Substitutions in a minibinder against a Treponema CAP domain-containing protein

The target was a CAP domain-containing protein from Treponema.

Target sequence: MKEQKLADEASAPKNGFYTCGAYDKKILDAIYKYRKQKGLASIMRWDWNLHEICITHSKKMANKKQIFNINVKKISAGYEFVAQNVAFSKDVAVDEIVNLWASNSRARKNLENPDVNYFAVSSVNKSGANNVSDGCYYTLILAKK

Starting binder sequence: SDYEGLTPIEREFRAFLRELKFSREIIRELIDQLKAGQPLRVKALIPPDGDPDDPDNLEELEFTFFPVNGQFVAVA

Predicted complex (target, then binder):
């Protein structure tokens, strides 16, 4: 896998959101480990287009303080199909999010899909008025080109 | 006791559930289950992108909520 470009290097949020680039790398590594342990041979490649979409969506969820999916029509151009996992957490090690997704049957099916070959993930932490974190919002998109 | 007995985290969880359009009675039951330390699975009809409700665009989404260290985690 080629080295990924994380949002925290190139595009610090202008609206006061905190982008957790180190968390994205930890989640990425945890996803590769999960799939390897499940015997999946195919290698997913990091997709920078999907990464920008994940960042934008995680910010939207943080602003609305809710988790929800992206309208698939907004992301499916150029892909045979896409699948999405979303999450919210406070004070949980970010690489544990993968195990928590694996405990949700739809999210687990997405993680274990043998046909996906592109993906990206983003986490966004939003600070409250007193600099206390409101929590992290996560978007994972897996796709087949 | 309904609202006075809730921690800040339980109030945040209630806010999550209210956006999913659950009744007050169901929300109370789910908060009690979270206090008891059990993961919760609920299905809700959610507009994609967080847009206003549109019956032709609602998506069924299954949420799992985990009580972790006095917090909750939501995944879908």
């Amino acid at each position: 896998m080629k080295e990924q470009k994380l949002a925290d290097e190139a595009s610090a949020p202008k609206n006061g959101f905190y982008t957790c680039g180190a968390y994205d790398k930890k989640i990425l590594d945890a996803i590769y480990k999960y799939r390897k342990q499940k015997g999946l041979a195919s290698i997913m490649r990091w997709d920078w287009n999907l990464h920008e979409i994940c960042i934008t969506h995680s910010k939207k969820m943080a602003n609305k303080k809710q988790i929800f999916n992206i309208n698939v029509k907004k992301i499916s151009a150029g892909y045979e199909f896409v699948a999405q996992n979303v999450a919210f957490s406070k004070d949980v090690a970010v690489d544990e999010i993968v195990n928590l997704w694996a405990s949700n049957s739809r999210a687990r099916k997405n993680l274990e899909n043998p046909d996906v070959n592109y993906f990206a993930v983003s986490s966004v932490n939003k600070s409250g008025a007193n600099n206390v974190s409101d929590g992290c919002y996560y978007t994972l998109i897996l796709a087949k080109k | 006791s309904d609202y006075e007995g809730l921690t800040p985290i339980e109030r945040e969880f209630r806010a999550f559930l209210r956006e999913l359009k659950f009744s007050r009675e169901i929300i109370r039951e789910l908060i009690d289950q979270l206090k008891a330390g059990q993961p919760l699975r609920v299905k809700a009809l959610i507009p994609p992108d967080g847009d206003p409700d549109d019956p032709d665009n609602l998506e069924e989404l299954e949420f799992t909520f985990f009580p972790v260290n006095g917090q909750f985690v939501a995944v879908a």

All structures and outcomes here were predicted rather than measured, and real binding may differ.

The first variant made four binder substitutions: R41Q, N57E, E60M and A76D. Ala76 had paired its backbone with target Val86, Asn57 and Glu60 had grazed target Asn71 and Arg106 respectively, and Arg41 had no lasting contact. The set was predicted to destabilize the complex severely. The binder could not be placed reliably, and no single substitution could be blamed.

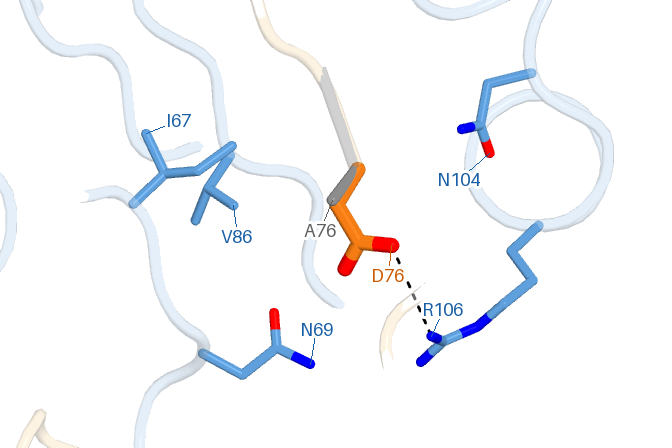
A76D near target Val86, Asn104 and Arg106, with the old side chain gray, the new one orange and the target residues blue. These views use one predicted model apiece and draw its polar contacts as dashes; some don't hold up in repeat predictions, and the text doesn't count them.

P48L replaced a loop proline that rested against target Asn71. Computed binding went up, making this the best design so far. Leu48 reached target Asn69 and Ile70 as well as Asn71, while binder Asp49 shifted toward target His57 and Lys60. Broader packing or release from proline's rigid backbone may have helped.

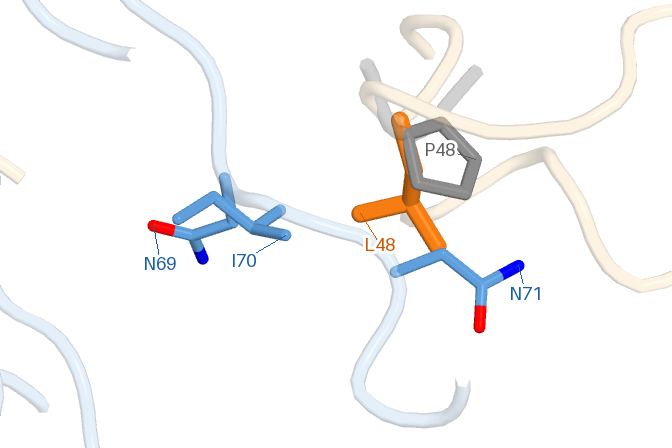
P48L beside target Asn69, Ile70 and Asn71.

Next came D49R, E62S, F63Y and V75F. Asp49 had formed salt bridges with target Lys60 and Lys74, and the Glu62 backbone had bonded to target Asn104. Phe63 had touched target Ile67, and Val75 target Ala87, Leu100 and Trp101. By the model, this variant was far less likely to bind. No dependable arrangement emerged; arginine facing lysines and crowding at position 75 were both plausible causes.

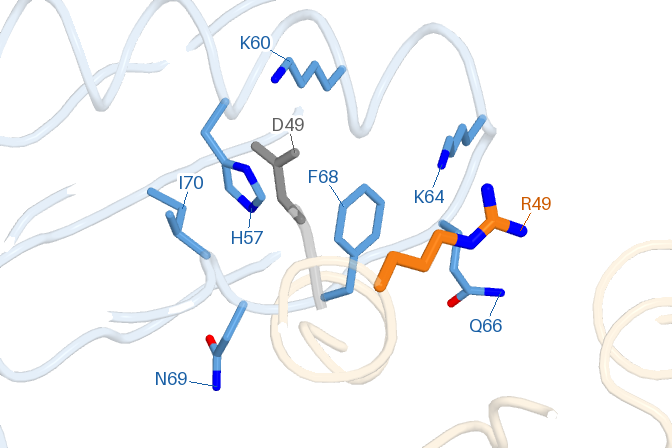
D49R laid onto the earlier design's pose, near target His57, Lys60 and Asn69.

Q38E changed a loop residue with no stable target contact. It was predicted to be harmless but brought no gain, and was not kept. The glutamate also stayed out of the interface.

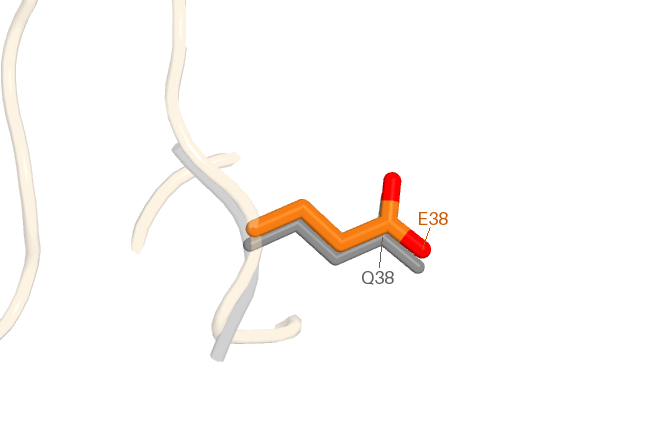
Q38E, with no target residue close enough to draw.

V75Y altered the third-strand valine lying against target Ala87, Leu100 and Trp101. Computed binding fell sharply. The model found no convincing complex, suggesting that this hydrophobic patch lacked room for a large ring with a polar tip.

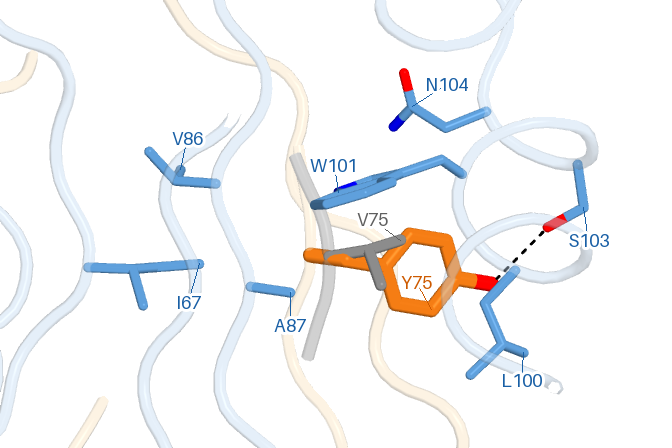
V75Y near target Ala87, Leu100 and Trp101.

Q38E was then combined with I46R, T64S and A76G. On the binder's strands, Ile46 had touched target Phe68, Thr64 had hydrogen-bonded to target Asn104, and Ala76 had paired with target Val86. The combination was predicted to stabilize the complex and was carried forward. Arg46 bonded to the backbone of target Ile67, while Ser64 and Gly76 preserved the earlier bonds. Binder Glu19 took over from Glu12 in a salt bridge to target Lys90, and binder Leu20 and Lys21 gained contacts with target Phe88 and Lys64 respectively. The gain could not be assigned to one substitution.

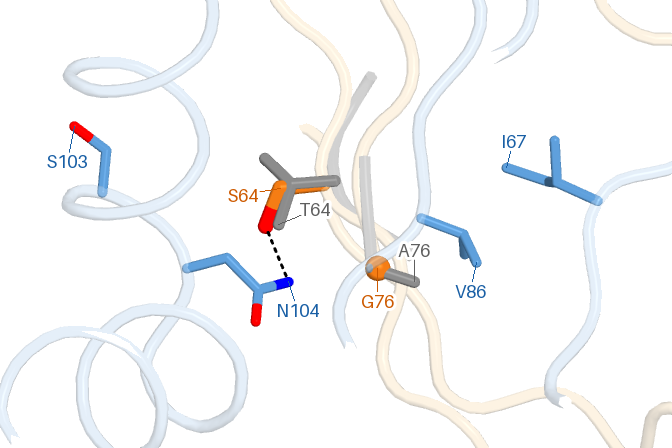
A76G and T64S near target Val86 and Asn104.

V73M lengthened a third-strand side chain that sat against target Ser89 and Leu100. It was predicted to be harmful. Methionine kept those contacts and also reached target Ala93, so the contacts did not explain the loss. Valine's stronger preference for strands may have mattered.

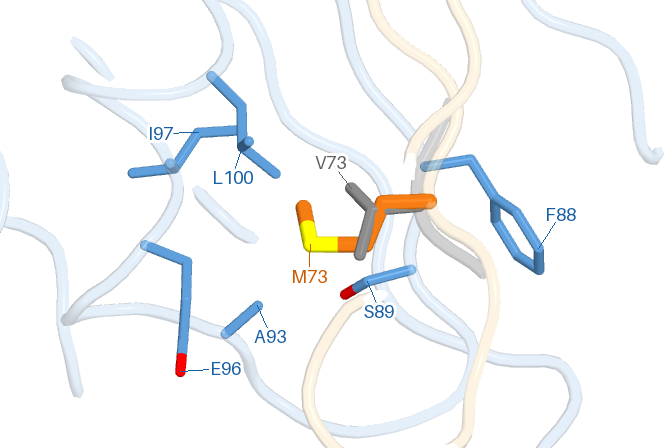
V73M near target Ser89, Ala93 and Leu100.

F66P replaced the second-strand phenylalanine covering target Leu100 and Ser103. Computed binding dropped steeply, and the binder's placement became uncertain. Proline removed both the aromatic ring and a backbone hydrogen-bond donor, probably disturbing the strand along with the packing.

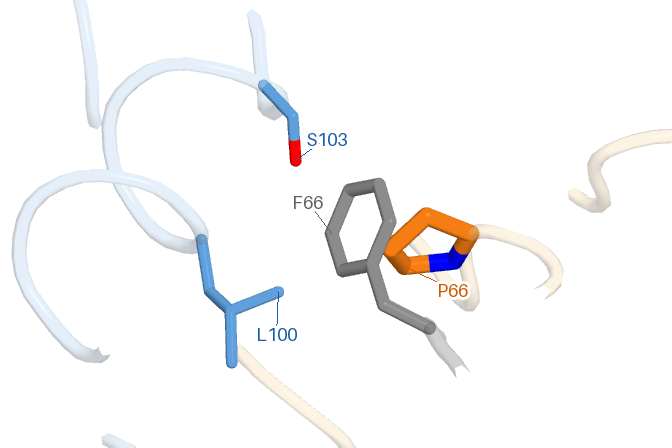
F66P beside target Leu100 and Ser103.

The next variant carried R46I, L48A, P67R and G76A. Arg46 had bonded to target Ile67, Leu48 had touched target Asn69 and Asn71, Gly76 had paired with target Val86, and Pro67 had no regular partner. It was more likely to bind, by the model, and became the best design so far. Ile46 regained target Phe68, Ala48 touched target Asn71, Ala76 kept the backbone pairing, and binder Ser64 added packing against target Asn104. Arg67 made no lasting contact. Removing proline and glycine from strands may have steadied the sheet, although neither change was tested alone.

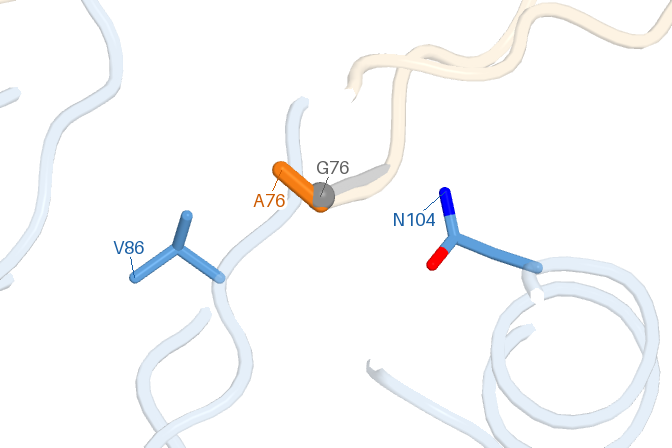
G76A near target Val86 and Asn104.

Q71K changed a third-strand glutamine that hydrogen-bonded to the backbone of target Lys90 and Asp91. Computed binding was essentially unchanged, and glutamine stayed. Lysine lost those bonds but still lay against target Asp91, suggesting that the bonds contributed little or that the nearby opposite charge compensated.

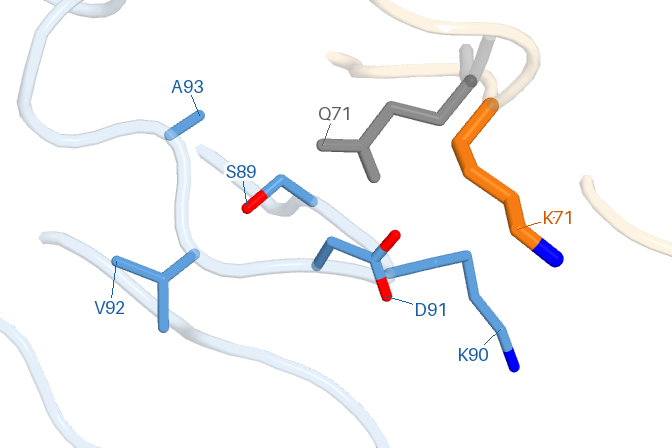
Q71K beside target Lys90 and Asp91.

E59L replaced a second-strand glutamate that touched and hydrogen-bonded to target Asn69. It was predicted to destabilize the complex. Leucine only brushed that asparagine, and binder Glu19 lost its salt bridge to target Lys90. A nonpolar side chain probably made a poor partner for the target's amide.

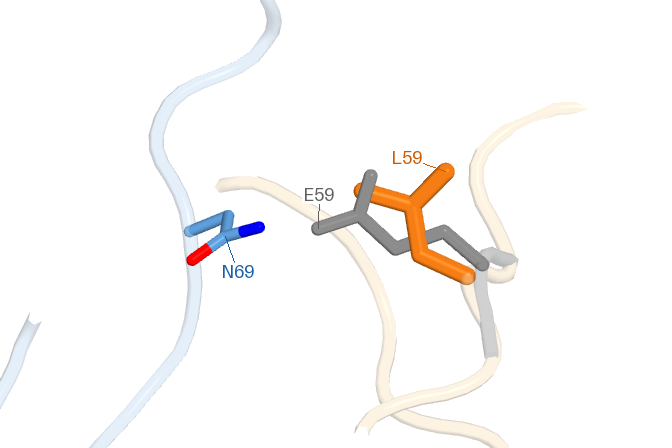
E59L beside target Asn69.

K21G, A48L, D49G and V68I were tried together. Lys21 had contacted target Lys64 and Gln66, Ala48 target Asn71, and Val68 target Glu96 and Leu100. Asp49 had held the target's Asn69 to Asn71 loop and formed a salt bridge with target Lys74. The set was predicted to be very harmful. Gly21 lost its contacts, Gly49 made backbone bonds but no salt bridge, and Ile68 kept only target Leu100, while Leu48 added target Asn69. Since leucine had been tolerated there earlier, the glycines seemed likelier causes.

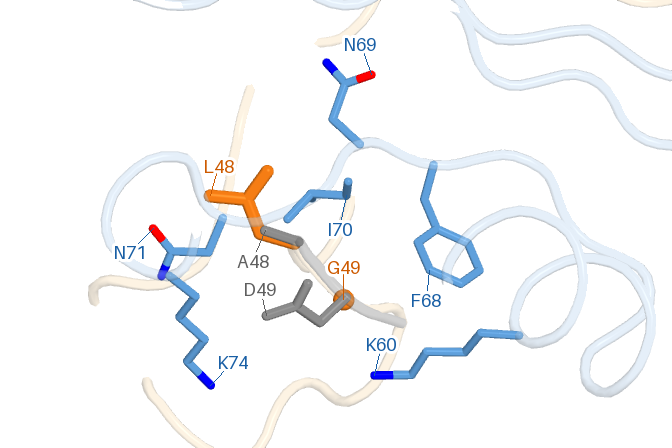
D49G and A48L near target Asn69, Asn71 and Lys74.

Another variant combined E19K, A48V, F72S and A76S. Glu19, on the first helix, had paired with target Lys90, and Ala48 had touched target Asn71. Phe72 had skimmed target Ser89 and Lys90, and Ala76 had bonded to target Val86. Computed binding went far down. Lys19 turned toward target Lys64, Lys65 and Gln66, and binder Leu20 and Lys21 lost contacts. Val48 added target Asn69, and both serines made backbone bonds to the target. The charge reversal, or the loss of a phenylalanine that may have supported the fold, could have been responsible.

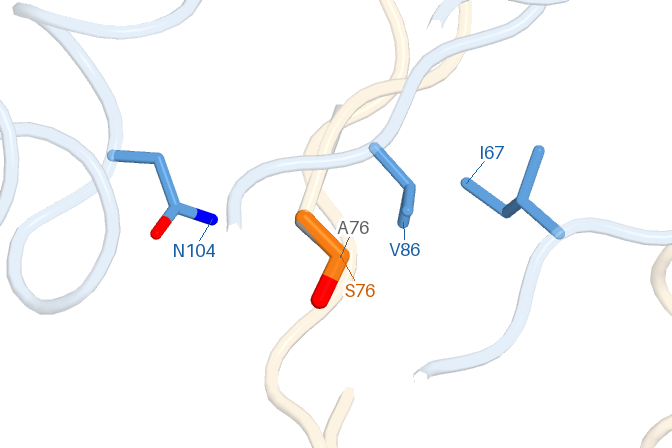
A76S near target Ile67, Val86 and Asn104.

K21E, E59D, F63R and S64D followed. Lys21 had contacted target Lys64 and Gln66, while Glu59, Phe63 and Ser64 had met target Asn69, Ile67 and Asn104 respectively. The model rated this variant less likely to bind. The new strand residues kept those partners, and Arg63 added a bond to target Gln66. Glu21 moved against target Lys65, and binder Gln71 lost its bond to target Lys90. These mixed changes pointed to no clear cause.

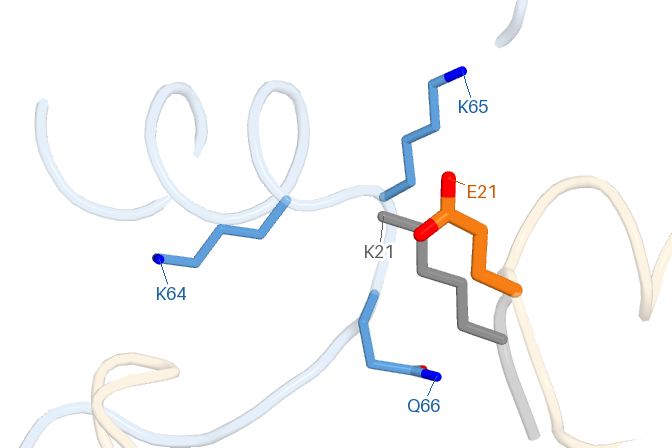
K21E beside target Lys64, Lys65 and Gln66.

N57M replaced a loop asparagine that hydrogen-bonded to target Asn71. Computed binding went down. Methionine lay against the same residue without the bond, and binder Asp49 lost its packing against target Ile70. Nonpolar contact apparently did not make up for the amide.

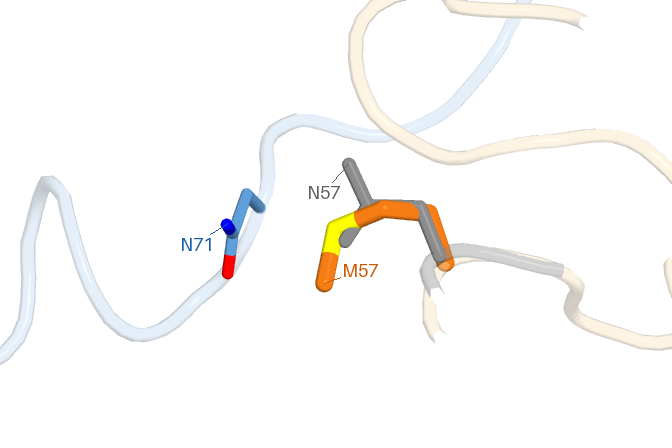
N57M beside target Asn71.

K21A, P47G, N57V and E59K came as a group. Lys21, Asn57 and Glu59 had hydrogen-bonded to target Lys64, Asn71 and Asn69 respectively, and Pro47 had lightly touched target Phe68. The group was predicted to destabilize the complex greatly. With no trustworthy structure to inspect, lost polar contacts and a looser backbone remained only possible explanations.

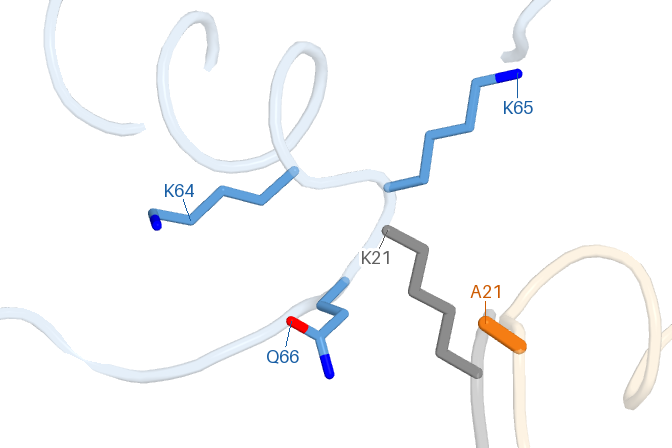
K21A laid onto the earlier design's pose, near target Lys64, Lys65 and Gln66.

N57D put an acid of similar size in place of the asparagine bonded to target Asn71. It was predicted to be harmful. Aspartate still made a hydrogen bond there, though binder Ser64 lost its packing against target Asn104. The local contacts did not explain the result, but together with N57M it suggested a preference for a neutral polar side chain in this already acidic binder loop.

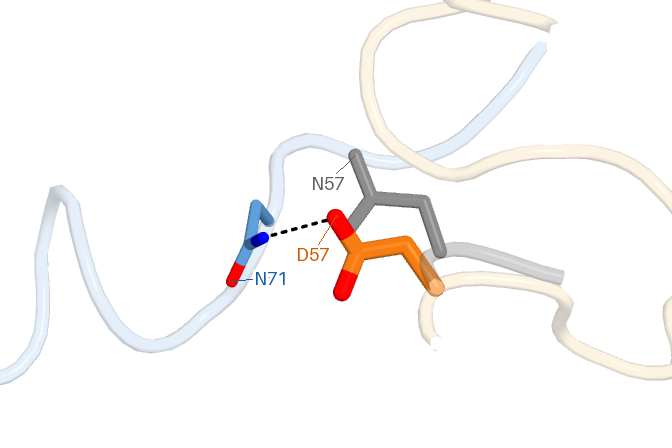
N57D beside target Asn71.

E19I, E59Y, E60F and A74S were introduced together. Glu19 had formed the salt bridge with target Lys90, Glu59 had bonded to target Asn69, Glu60 had grazed target Arg106, and Ala74 had paired with the backbone of target Phe88. By the model, the variant was much less likely to bind. Ile19 moved to target Gln66, Tyr59 bonded to the backbone of target Asn69, Phe60 found no partner, and Ser74 kept the pairing. Binder Asn69 and Gln71 also lost hydrogen bonds. The combined loss of polar contacts may have driven the decline.

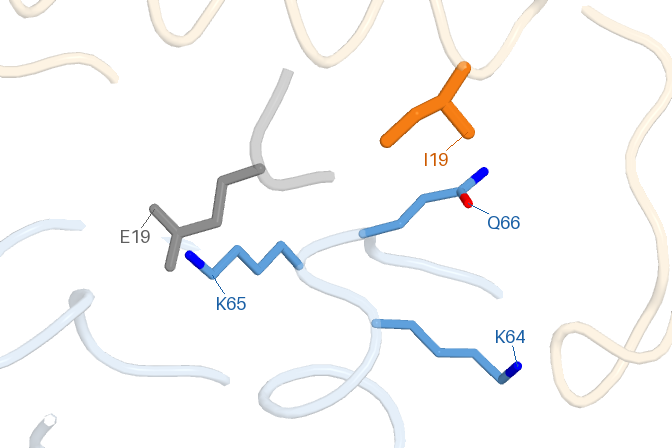
E19I near target Lys64, Lys65 and Gln66, with the old binder laid onto the new pose.

The best design overall was the variant made with R46I, L48A, P67R and G76A. It differed from the start by Q38E, P48A, T64S and P67R, was predicted to be far more likely to bind, and had a confidently modelled interface.

Final binder sequence: SDYEGLTPIEREFRAFLRELKFSREIIRELIDQLKAGEPLRVKALIPADGDPDDPDNLEELEFSFFRVNGQFVAVA

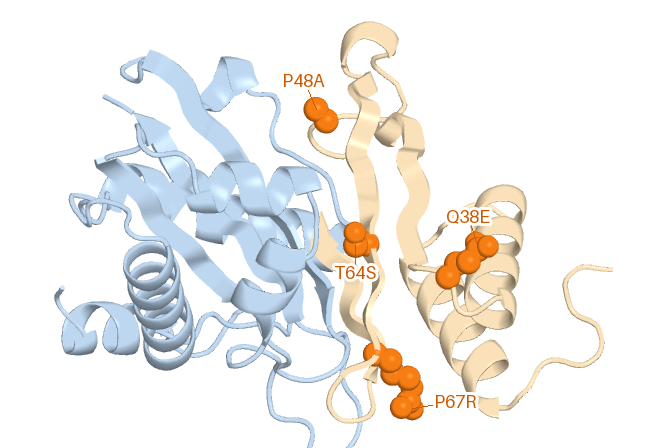
The final complex, with the target pale blue, the binder pale orange and the side chains that differ from the start shown as orange spheres.

The predictions favored a binder strand that paired its backbone with target Phe88 and Val86 through small residues, Ala74 and Ala76. Beside it, binder Phe66, Val68, Val73 and Val75 covered the hydrophobic patch around target Leu100, with compact valines preferred over the larger residues tried at 73 and 75. Binder Ile46 and Phe63 supplied nonpolar contact with target Phe68 and Ile67, as did binder Phe16 and Leu20 with target Phe88.

Around this core, the predictions favored a hydrogen-bonding glutamate at binder position 59 for target Asn69, a neutral asparagine at 57 for target Asn71, and a small hydroxyl side chain at 64 for target Asn104. They also favored acids at binder positions 19 and 49, facing target Lys90 and Lys74, and lysine at 21, although the evidence for 19, 21, 49 and 64 came only from combined substitutions. The changes to avoid, by the model, were proline at 66, aromatic bulk at 75, nonpolar replacements at 57 or 59, and combinations that removed or reversed the charges facing the target's lysines.